Designing a minibinder for a Drosophila SKP1 component POZ domain-containing protein

Target sequence: MPMIKLQSSDMEIFEVDIEVAKCSGTIKTMLESSAVEEDENAVVPVLNVDSTILRKVLTWASHHRYDPQPTEEDESIERRREMIRPWDAHFINVDQGTLFQLILAANYLDMKGLLLLTCKATANIIKGKTPEEICKAFNIQKDPPAAEEK

Starting binder: SIKKIVKIIFLEIYEDEDDEDLDEFLDEDEDDEEAFFKWSEKAEKNPDSDAEKLFKKLFFSLFYYLFFKQNGGGGAKRAYEAYKRIYEIFKELQ

Structure prediction before any mutation:
Amino acid sequence: MPMIKLQSSDMEIFEVDIEVAKCSGTIKTMLESSAVEEDENAVVPVLNVDSTILRKVLTWASHHRYDPQPTEEDESIERRREMIRPWDAHFINVDQGTLFQLILAANYLDMKGLLLLTCKATANIIKGKTPEEICKAFNIQKDPPAAEEK
Amino acid sequence: SIKKIVKIIFLEIYEDEDDEDLDEFLDEDEDDEEAFFKWSEKAEKNPDSDAEKLFKKLFFSLFYYLFFKQNGGGGAKRAYEAYKRIYEIFKELQ
């Protein structure tokens, strides 16, 4: 399988199957508009995603690389109401900081399946909770600090 | 965009909800930061007596604050102040 190199924002290099990388619409577009696929030494920078998050993104992409790409019809109410599959549920059982970084990464990399998964996970944390419970879940003070941060 | 992310999460939480308020808030011609601050000023001036609607507004302010905080910069400070003002309104209605 052809391989490409991705570089995280903290400069770590990930050598991955090009089809896994193409799960990212952003990376796919860059590859189609250049000759990077022909240069085995080319490195594609991923400027807004550090190595910890990029590793998780690529893990998800490797697991899902044979899944059909979501279409506009897949954004229906029925699709949005689908339960999270067991592998994805385990994958997204992460701390909230990691979850928010994955949301941002999925949006930046144009990975619609991962974006939907991460947004569903966020919604599930919030759904059915009182405002007080939500504040606890996100480590938010009921009375935000008054004399804080510049 | 942050507007797209917030809309997806909101619709996942409130599956049956009409998103008319969300469409008004998420004007496509405005950038994410300016749209959020415009919405937060509107929410402060017109607090809902319906606790569920006020909770939706608090939720949006919270998520915008968290996303701006992750990105850093001046937007995070403005978002935090908007969240704080809306949170105080919600607390008084409890």

Nothing here was measured in a lab: every structure and every outcome is a computed prediction.

What happens when the starting binder takes Lys4Phe, Glu12Ala and Tyr83Phe? Predicted binding is reduced, and the start remains the running best. Glu12, in binder helix 1, lay against the target's Arg80 and Lys120 and made a backbone hydrogen bond with its Lys127, while the other two residues only grazed the target. Shortening Glu12 may be the cost, but the new complex cannot be modelled reliably.

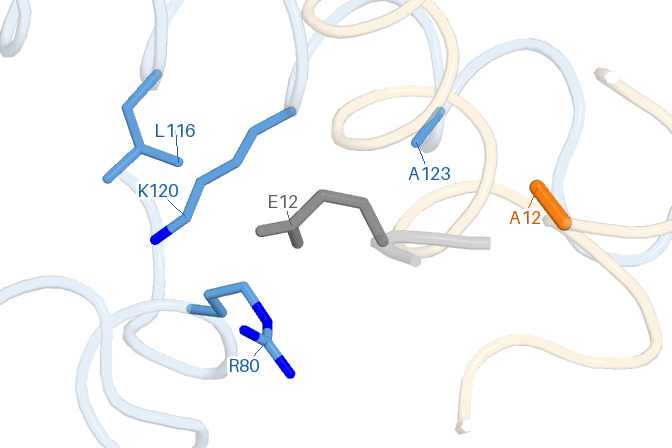
Glu12Ala on the earlier pose, near target Arg80 and Lys120, with the old side chain gray, the new one orange and target residues blue. Throughout, dashed lines are the polar contacts of just the one model drawn; a bond that most other predictions lack is treated as absent in the text.

How do Glu15Val, Leu62Phe and Lys84Arg fare? They are predicted to strengthen binding, and all three enter the running best. Binder loop residue 15 trades a salt bridge with target Lys127 for packing against target Arg81. In helix 4, Leu62 touched only the target's Ile140, whereas phenylalanine also reaches its Phe138, plausibly covering more hydrophobic surface. Position 84 has no lasting contact in either form. Elsewhere, binder Ile9 gains target Ala123, and binder Glu12 forms a salt bridge with target Lys120. No single mutation can be credited.

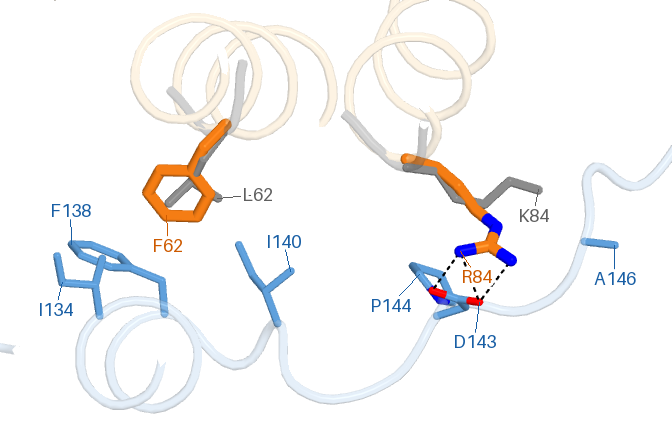
Leu62Phe and Lys84Arg, with target Phe138, Ile140 and Asp143.

What do Leu11Trp and Phe90Ala do? The design comes out behind in the prediction. Binder Leu11 rested against target Arg80, which the larger tryptophan only brushes, and alanine in helix 5 gives up most of Phe90's contact with target Pro131. Binder Glu12 also loses its salt bridge and its contact with target Arg80, perhaps disturbed by its bulky new neighbour.

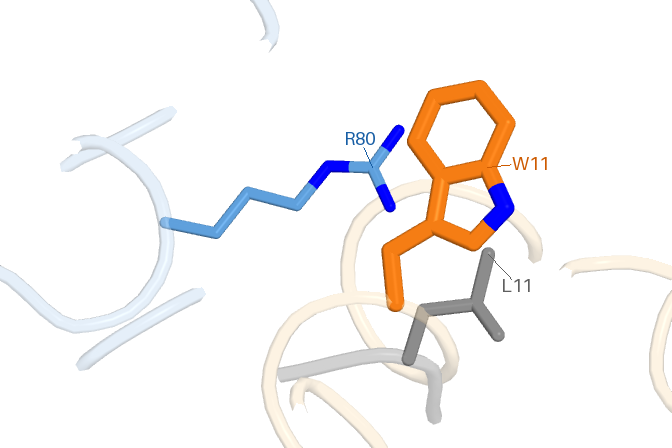
Leu11Trp beside target Arg80.

Where do Lys4Ser, Ile9Ala and Phe67Leu lead? They are expected to reduce affinity sharply. Binder Ile9 sat against the target's Cys119, Thr122 and Ala123, and binder Phe67 against its Phe100, Ile103 and Leu104; binder Lys4 was marginal. No dependable complex emerges, but smaller side chains at 9 and 67 probably leave both patches underfilled.

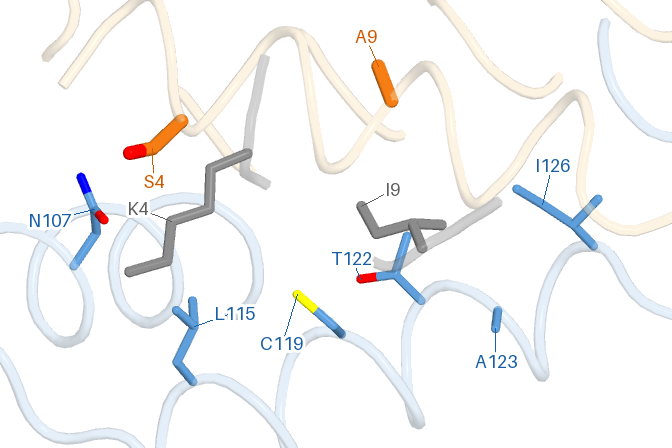
Ile9Ala and Lys4Ser on the earlier pose, with target Asn107, Leu115, Cys119 and Thr122.

What about Glu12Asn with Phe90Tyr? Predicted binding is essentially unchanged, and the running best stays. Asparagine gives up the salt bridge but still lies against the target's Arg80 and Lys120, and makes a backbone hydrogen bond with its Lys127. Tyrosine covers target Pro131 as phenylalanine did. A negative charge at position 12 therefore appears dispensable.

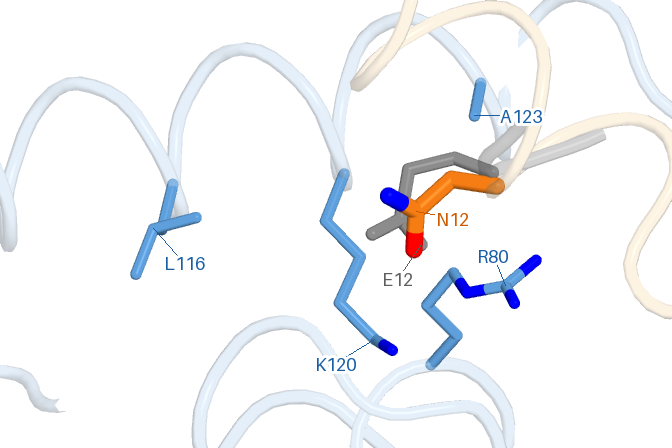
Glu12Asn with target Arg80, Leu116, Lys120 and Ala123.

How does the binder respond to Phe67Val, Tyr80Phe and Tyr83Ile? It is predicted to bind far worse, and its placement becomes uncertain. Valine probably cannot span the target's Phe100, Ile103 and Leu104 as the ring of Phe67 did. In helix 5, Tyr80 touched target Pro144 and Tyr83 had no consistent partner, though either mutation could contribute.

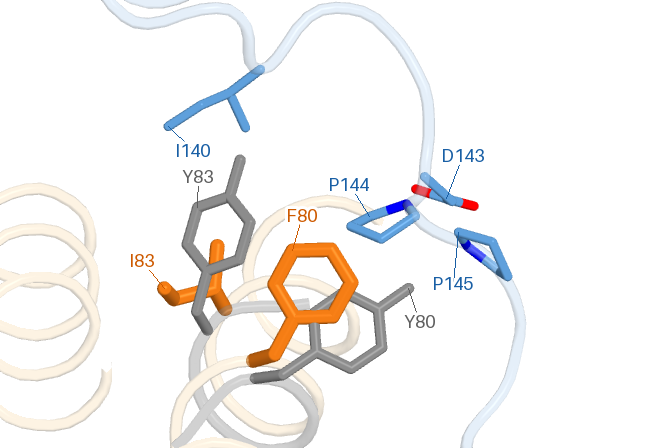
Tyr80Phe and Tyr83Ile on the earlier pose, with target Ile140, Asp143 and Pro144.

What follows from Ile5Leu, Leu66Gln and Lys77Leu? Predicted binding is greatly reduced, with no trustworthy structure to inspect. Binder Ile5 met target Ile103 and Asn107, binder Leu66 met target Phe100 and Phe138, and Lys77 had no regular contact. A polar glutamine against two aromatic rings is a likely liability, although leucine's different branching at position 5 may also matter.

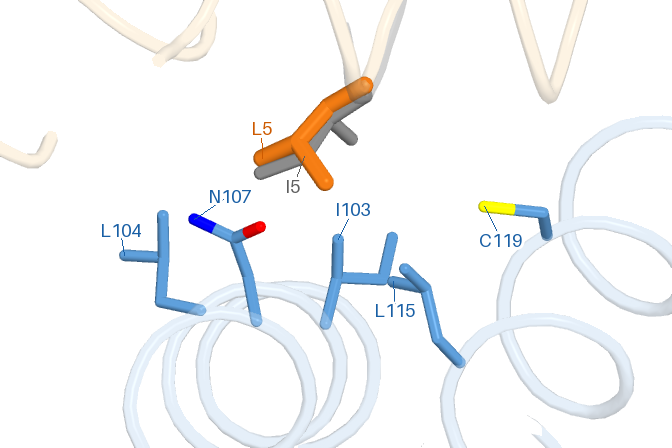
Ile5Leu with target Ile103, Leu104 and Asn107.

What is the effect of Ile9Met and Val15Thr? The pair is predicted to weaken binding severely. Flexible methionine replaces a compact, branched side chain against target Cys119, Thr122 and Ala123, while threonine puts a hydroxyl where valine leaned on target Arg81. Hydrophobicity alone may not suffice at position 9, but the complex is too uncertain to separate the two effects.

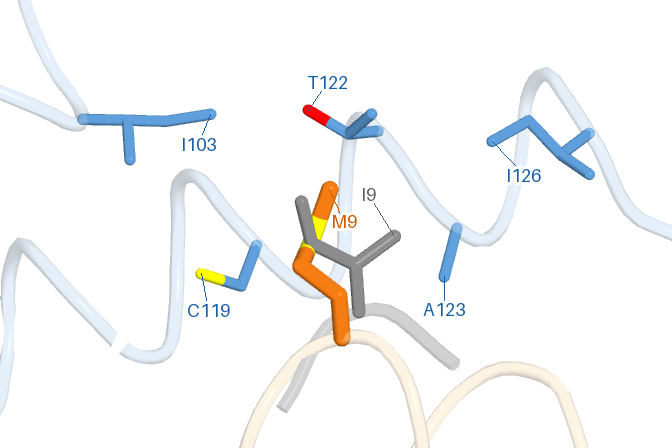
Ile9Met among target Cys119, Thr122, Ala123 and Ile126.

How do Glu12Arg and Lys77Arg compare with the running best? This design falls far behind in the prediction and has no settled position on the target. The mutation at 77 is conservative and affects no steady contact. Suspicion falls on position 12, where a salt bridge with target Lys120 gives way to a positive charge that target Lys120 and Arg80 could both repel.

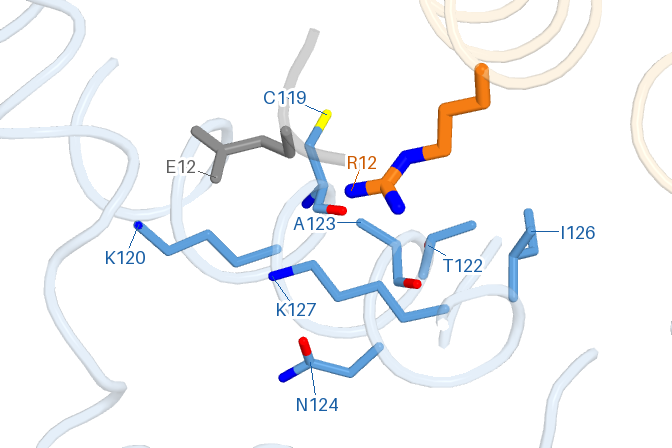
Glu12Arg on the earlier pose, with target Lys120, Ala123 and Lys127.

What comes of Ile5Thr and Asn71Leu? They are expected to reduce affinity greatly, and the binder cannot be placed with confidence. Threonine keeps isoleucine's branching but is smaller and polar, so it may cover target Ile103 and Asn107 less well. Binder Asn71, in helix 4, only skimmed target Leu104, making position 5 the likelier, though unproven, cause.

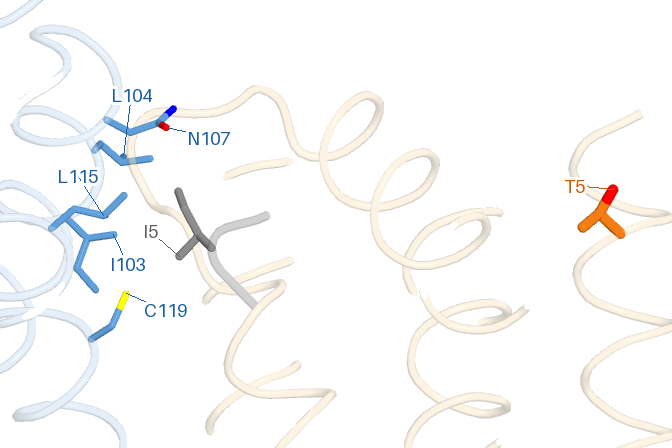
Ile5Thr on the earlier pose, with target Ile103, Asn107 and Leu115.

What if Glu12Gln is combined with Asp16Trp? The binder is predicted to bind much worse. Two salt bridges are removed at once, from binder Glu12 to target Lys120 and from the binder's loop residue Asp16 to target Arg81. Since neutral asparagine was tolerated at 12, the tryptophan or the combined loss of charge may be responsible. There is no reliable structure to decide.

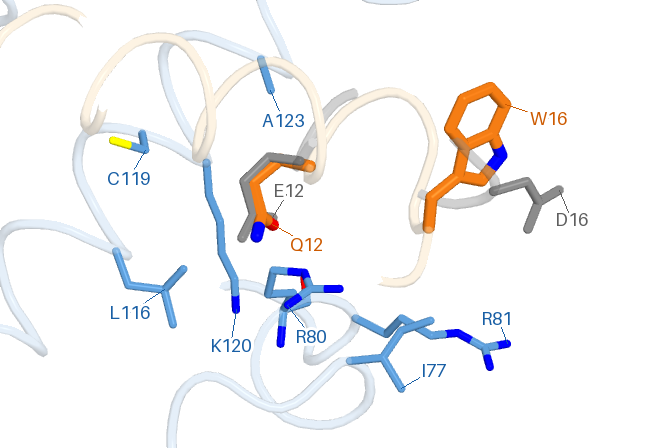
Glu12Gln and Asp16Trp, with target Arg80, Arg81 and Lys120.

How does a design with Ile9Val, Phe67Ile and Glu81Arg perform? Predicted binding is reduced, and the arrangement of the complex is unclear. Valine offers one carbon fewer to target Cys119, Thr122 and Ala123, and isoleucine removes the ring that lay on target Phe100, Ile103 and Leu104. Binder Glu81 had no stable contact, so poorer hydrophobic filling is the simplest reading.

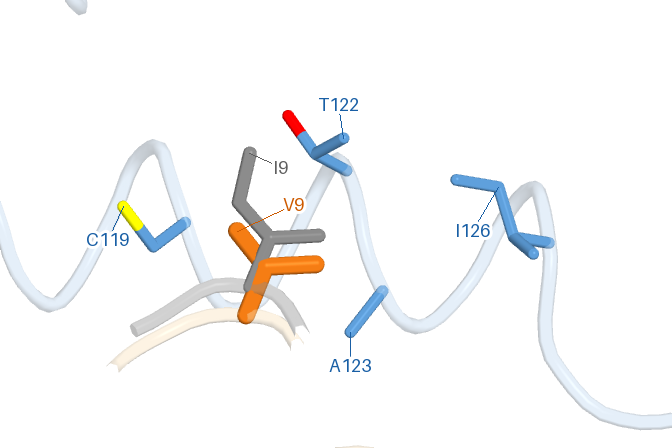
Ile9Val with target Cys119, Thr122, Ala123 and Ile126.

What do Ile8Phe and Phe62Gly bring? They are predicted to weaken binding greatly, leaving no credible complex. Glycine removes the whole side chain that covered target Phe138 and Ile140, and may also loosen helix 4. In helix 1, phenylalanine could crowd the spot where Ile8 met target Leu115 and Cys119. Either might explain the loss.

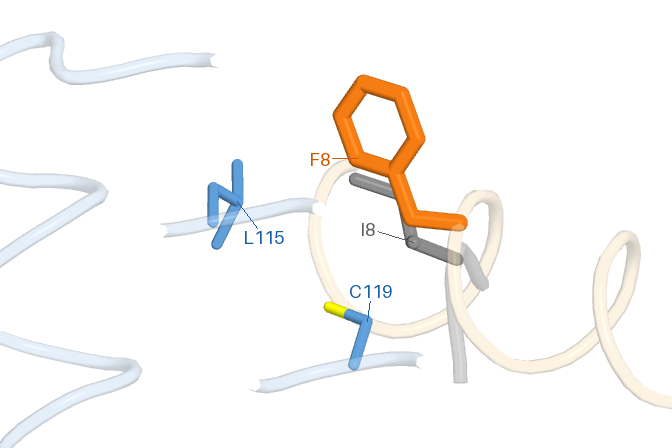
Ile8Phe beside target Leu115 and Cys119.

What results from Asn71Gln with Phe90Tyr? Predicted binding is improved, and both join the running best. Glutamine, one methylene longer, settles against target Leu104, which asparagine hardly reached. Tyrosine keeps the contact with target Pro131. Because Phe90Tyr earlier appeared in a design with no net change, Gln71 is the likelier source of the gain, though it is not tested alone.

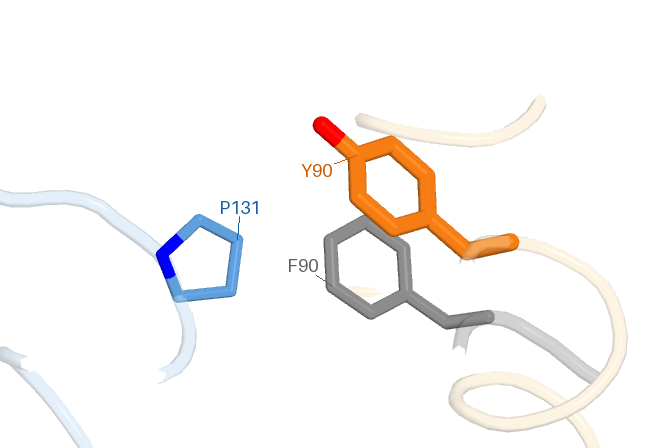
Phe90Tyr beside target Pro131.

How do Glu44Val, Phe55Lys and Leu66Ile affect the design? It comes out about level in the prediction, so the running best stands. Position 44, in helix 3, has no steady partner, and position 55 only grazes the target either way. Ile66 keeps target Phe100 and Ile140 but lets go of Phe138. Other shifts may cancel: binder Phe59 gains target Pro131 and Ile134, for example, while binder Ile9 loses target Ala123.

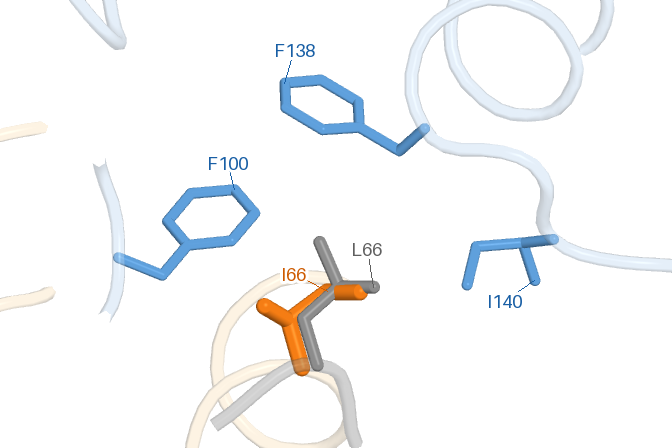
Leu66Ile with target Phe100, Phe138 and Ile140.

What happens with Leu58Phe and Phe59Asp, both in helix 4? The design is predicted to bind worse. The binder shifts, and Phe58 lacks the contact Leu58 made with target Pro131. Binder Phe62 loses target Phe138 and Ile140, and binder Leu66 loses target Phe100. Position 59 has no persistent contact before or after, so any harm from aspartate is probably indirect, perhaps through a charge unsettling this hydrophobic face.

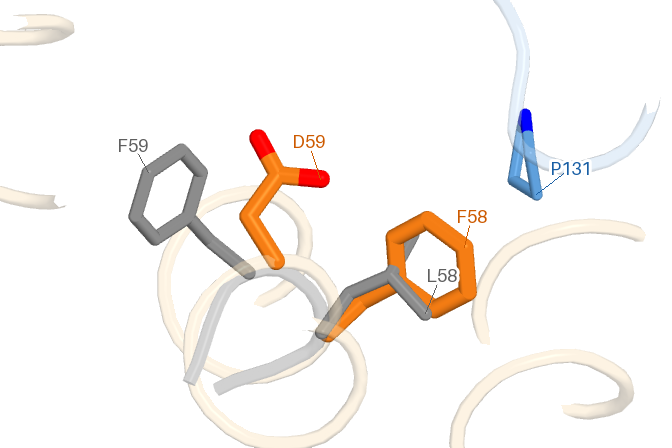
Leu58Phe and Phe59Asp near target Pro131, with the old binder laid onto the new pose.

And Leu58Phe with Leu66Ile? This pair is expected to enhance affinity greatly, and both pass into the running best. Phe58 keeps target Pro131 and extends to target Cys135. Ile66 holds target Phe100 and Ile140 while releasing Phe138, and binder Tyr80 gains target Ala146. The ring's wider reach plausibly helps, which would implicate Asp59 in the previous design. Still, each mutation appeared before with other partners and no net gain, so the credit belongs to the pair.

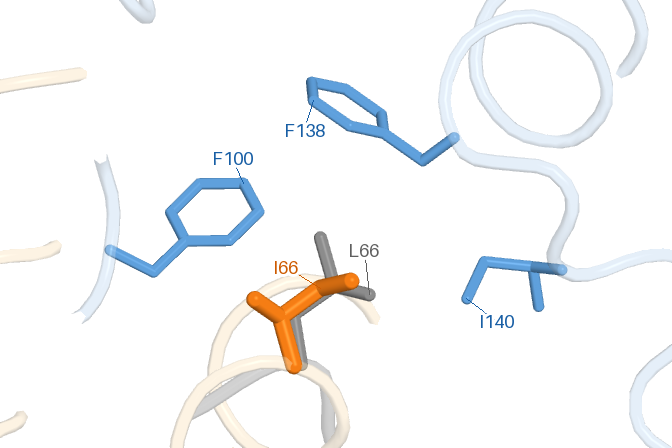
Leu66Ile among target Phe100, Phe138 and Ile140.

What do Glu12Asp, Glu33Asp and Arg84Met produce? The design lands far behind in the prediction. Aspartate keeps the charge at 12 but is shorter: it touches target Lys120 without a salt bridge and misses target Arg80. Positions 33 and 84 have no lasting contacts in either form. Farther away, binder Phe58 loses target Cys135, and binder Tyr65 and Lys69 lose their polar bonds to target Asp143. Similarly short asparagine was tolerated at 12, so length alone does not explain the result.

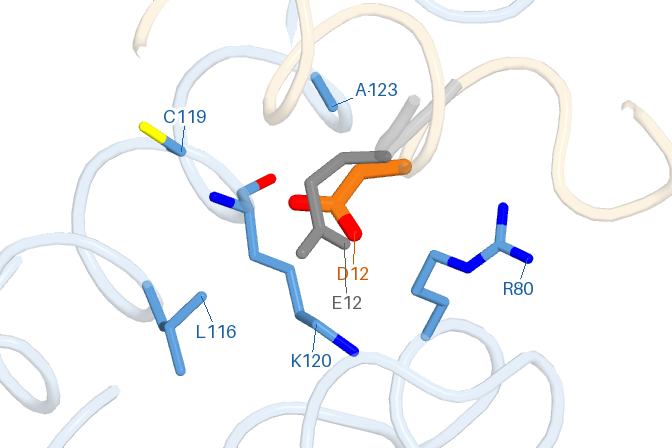
Glu12Asp with target Arg80, Leu116 and Lys120.

The best design overall carries Glu15Val, Leu58Phe, Leu62Phe, Leu66Ile, Asn71Gln, Lys84Arg and Phe90Tyr. It is predicted to bind far better than the start, with a confidently modelled interface.

Final binder: SIKKIVKIIFLEIYVDEDDEDLDEFLDEDEDDEEAFFKWSEKAEKNPDSDAEKLFKKFFFSFFYYIFFKQQGGGGAKRAYEAYRRIYEIYKELQ

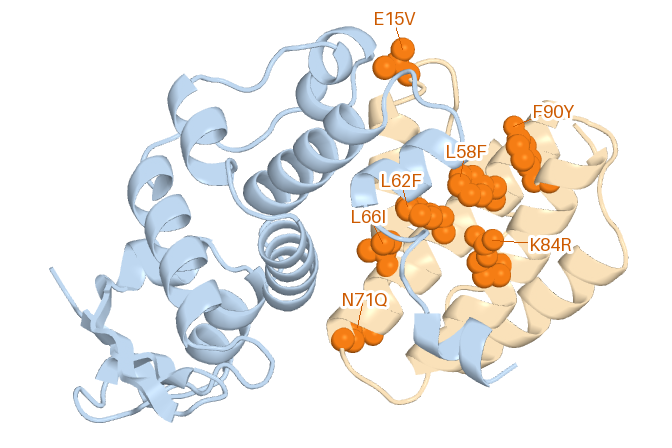
The final complex, target pale blue and binder pale orange, with side chains that differ from the start as orange spheres.

The predictions favor a broad hydrophobic face with polar contacts at its edges. In binder helix 1, they favor isoleucines at 5, 8, 9 and 13, covering the target's Ile103, Leu115, Cys119, Ala123 and Ile126. In helix 4, they favor phenylalanines at 58, 62 and 63 against the target surface around Pro131, Cys135, Phe138 and Ile140, with binder Ile66 and Phe67 on target Phe100. Glutamine suits position 71, and either phenylalanine or tyrosine at 90 covers target Pro131.

At the edges, glutamate or asparagine at 12 suits target Arg80 and Lys120, valine at 15 lies against target Arg81, and binder Tyr65 and Lys69 engage target Asp143. Because the mutations came in groups, the cautions are inferences. The predictions disfavor shrinking residues 9, 62 or 67, reshaping the helix 1 isoleucines, putting polar side chains at 5, 59 or 66, placing tryptophan at 11 or 16, and giving position 12 a positive charge or even the seemingly conservative aspartate.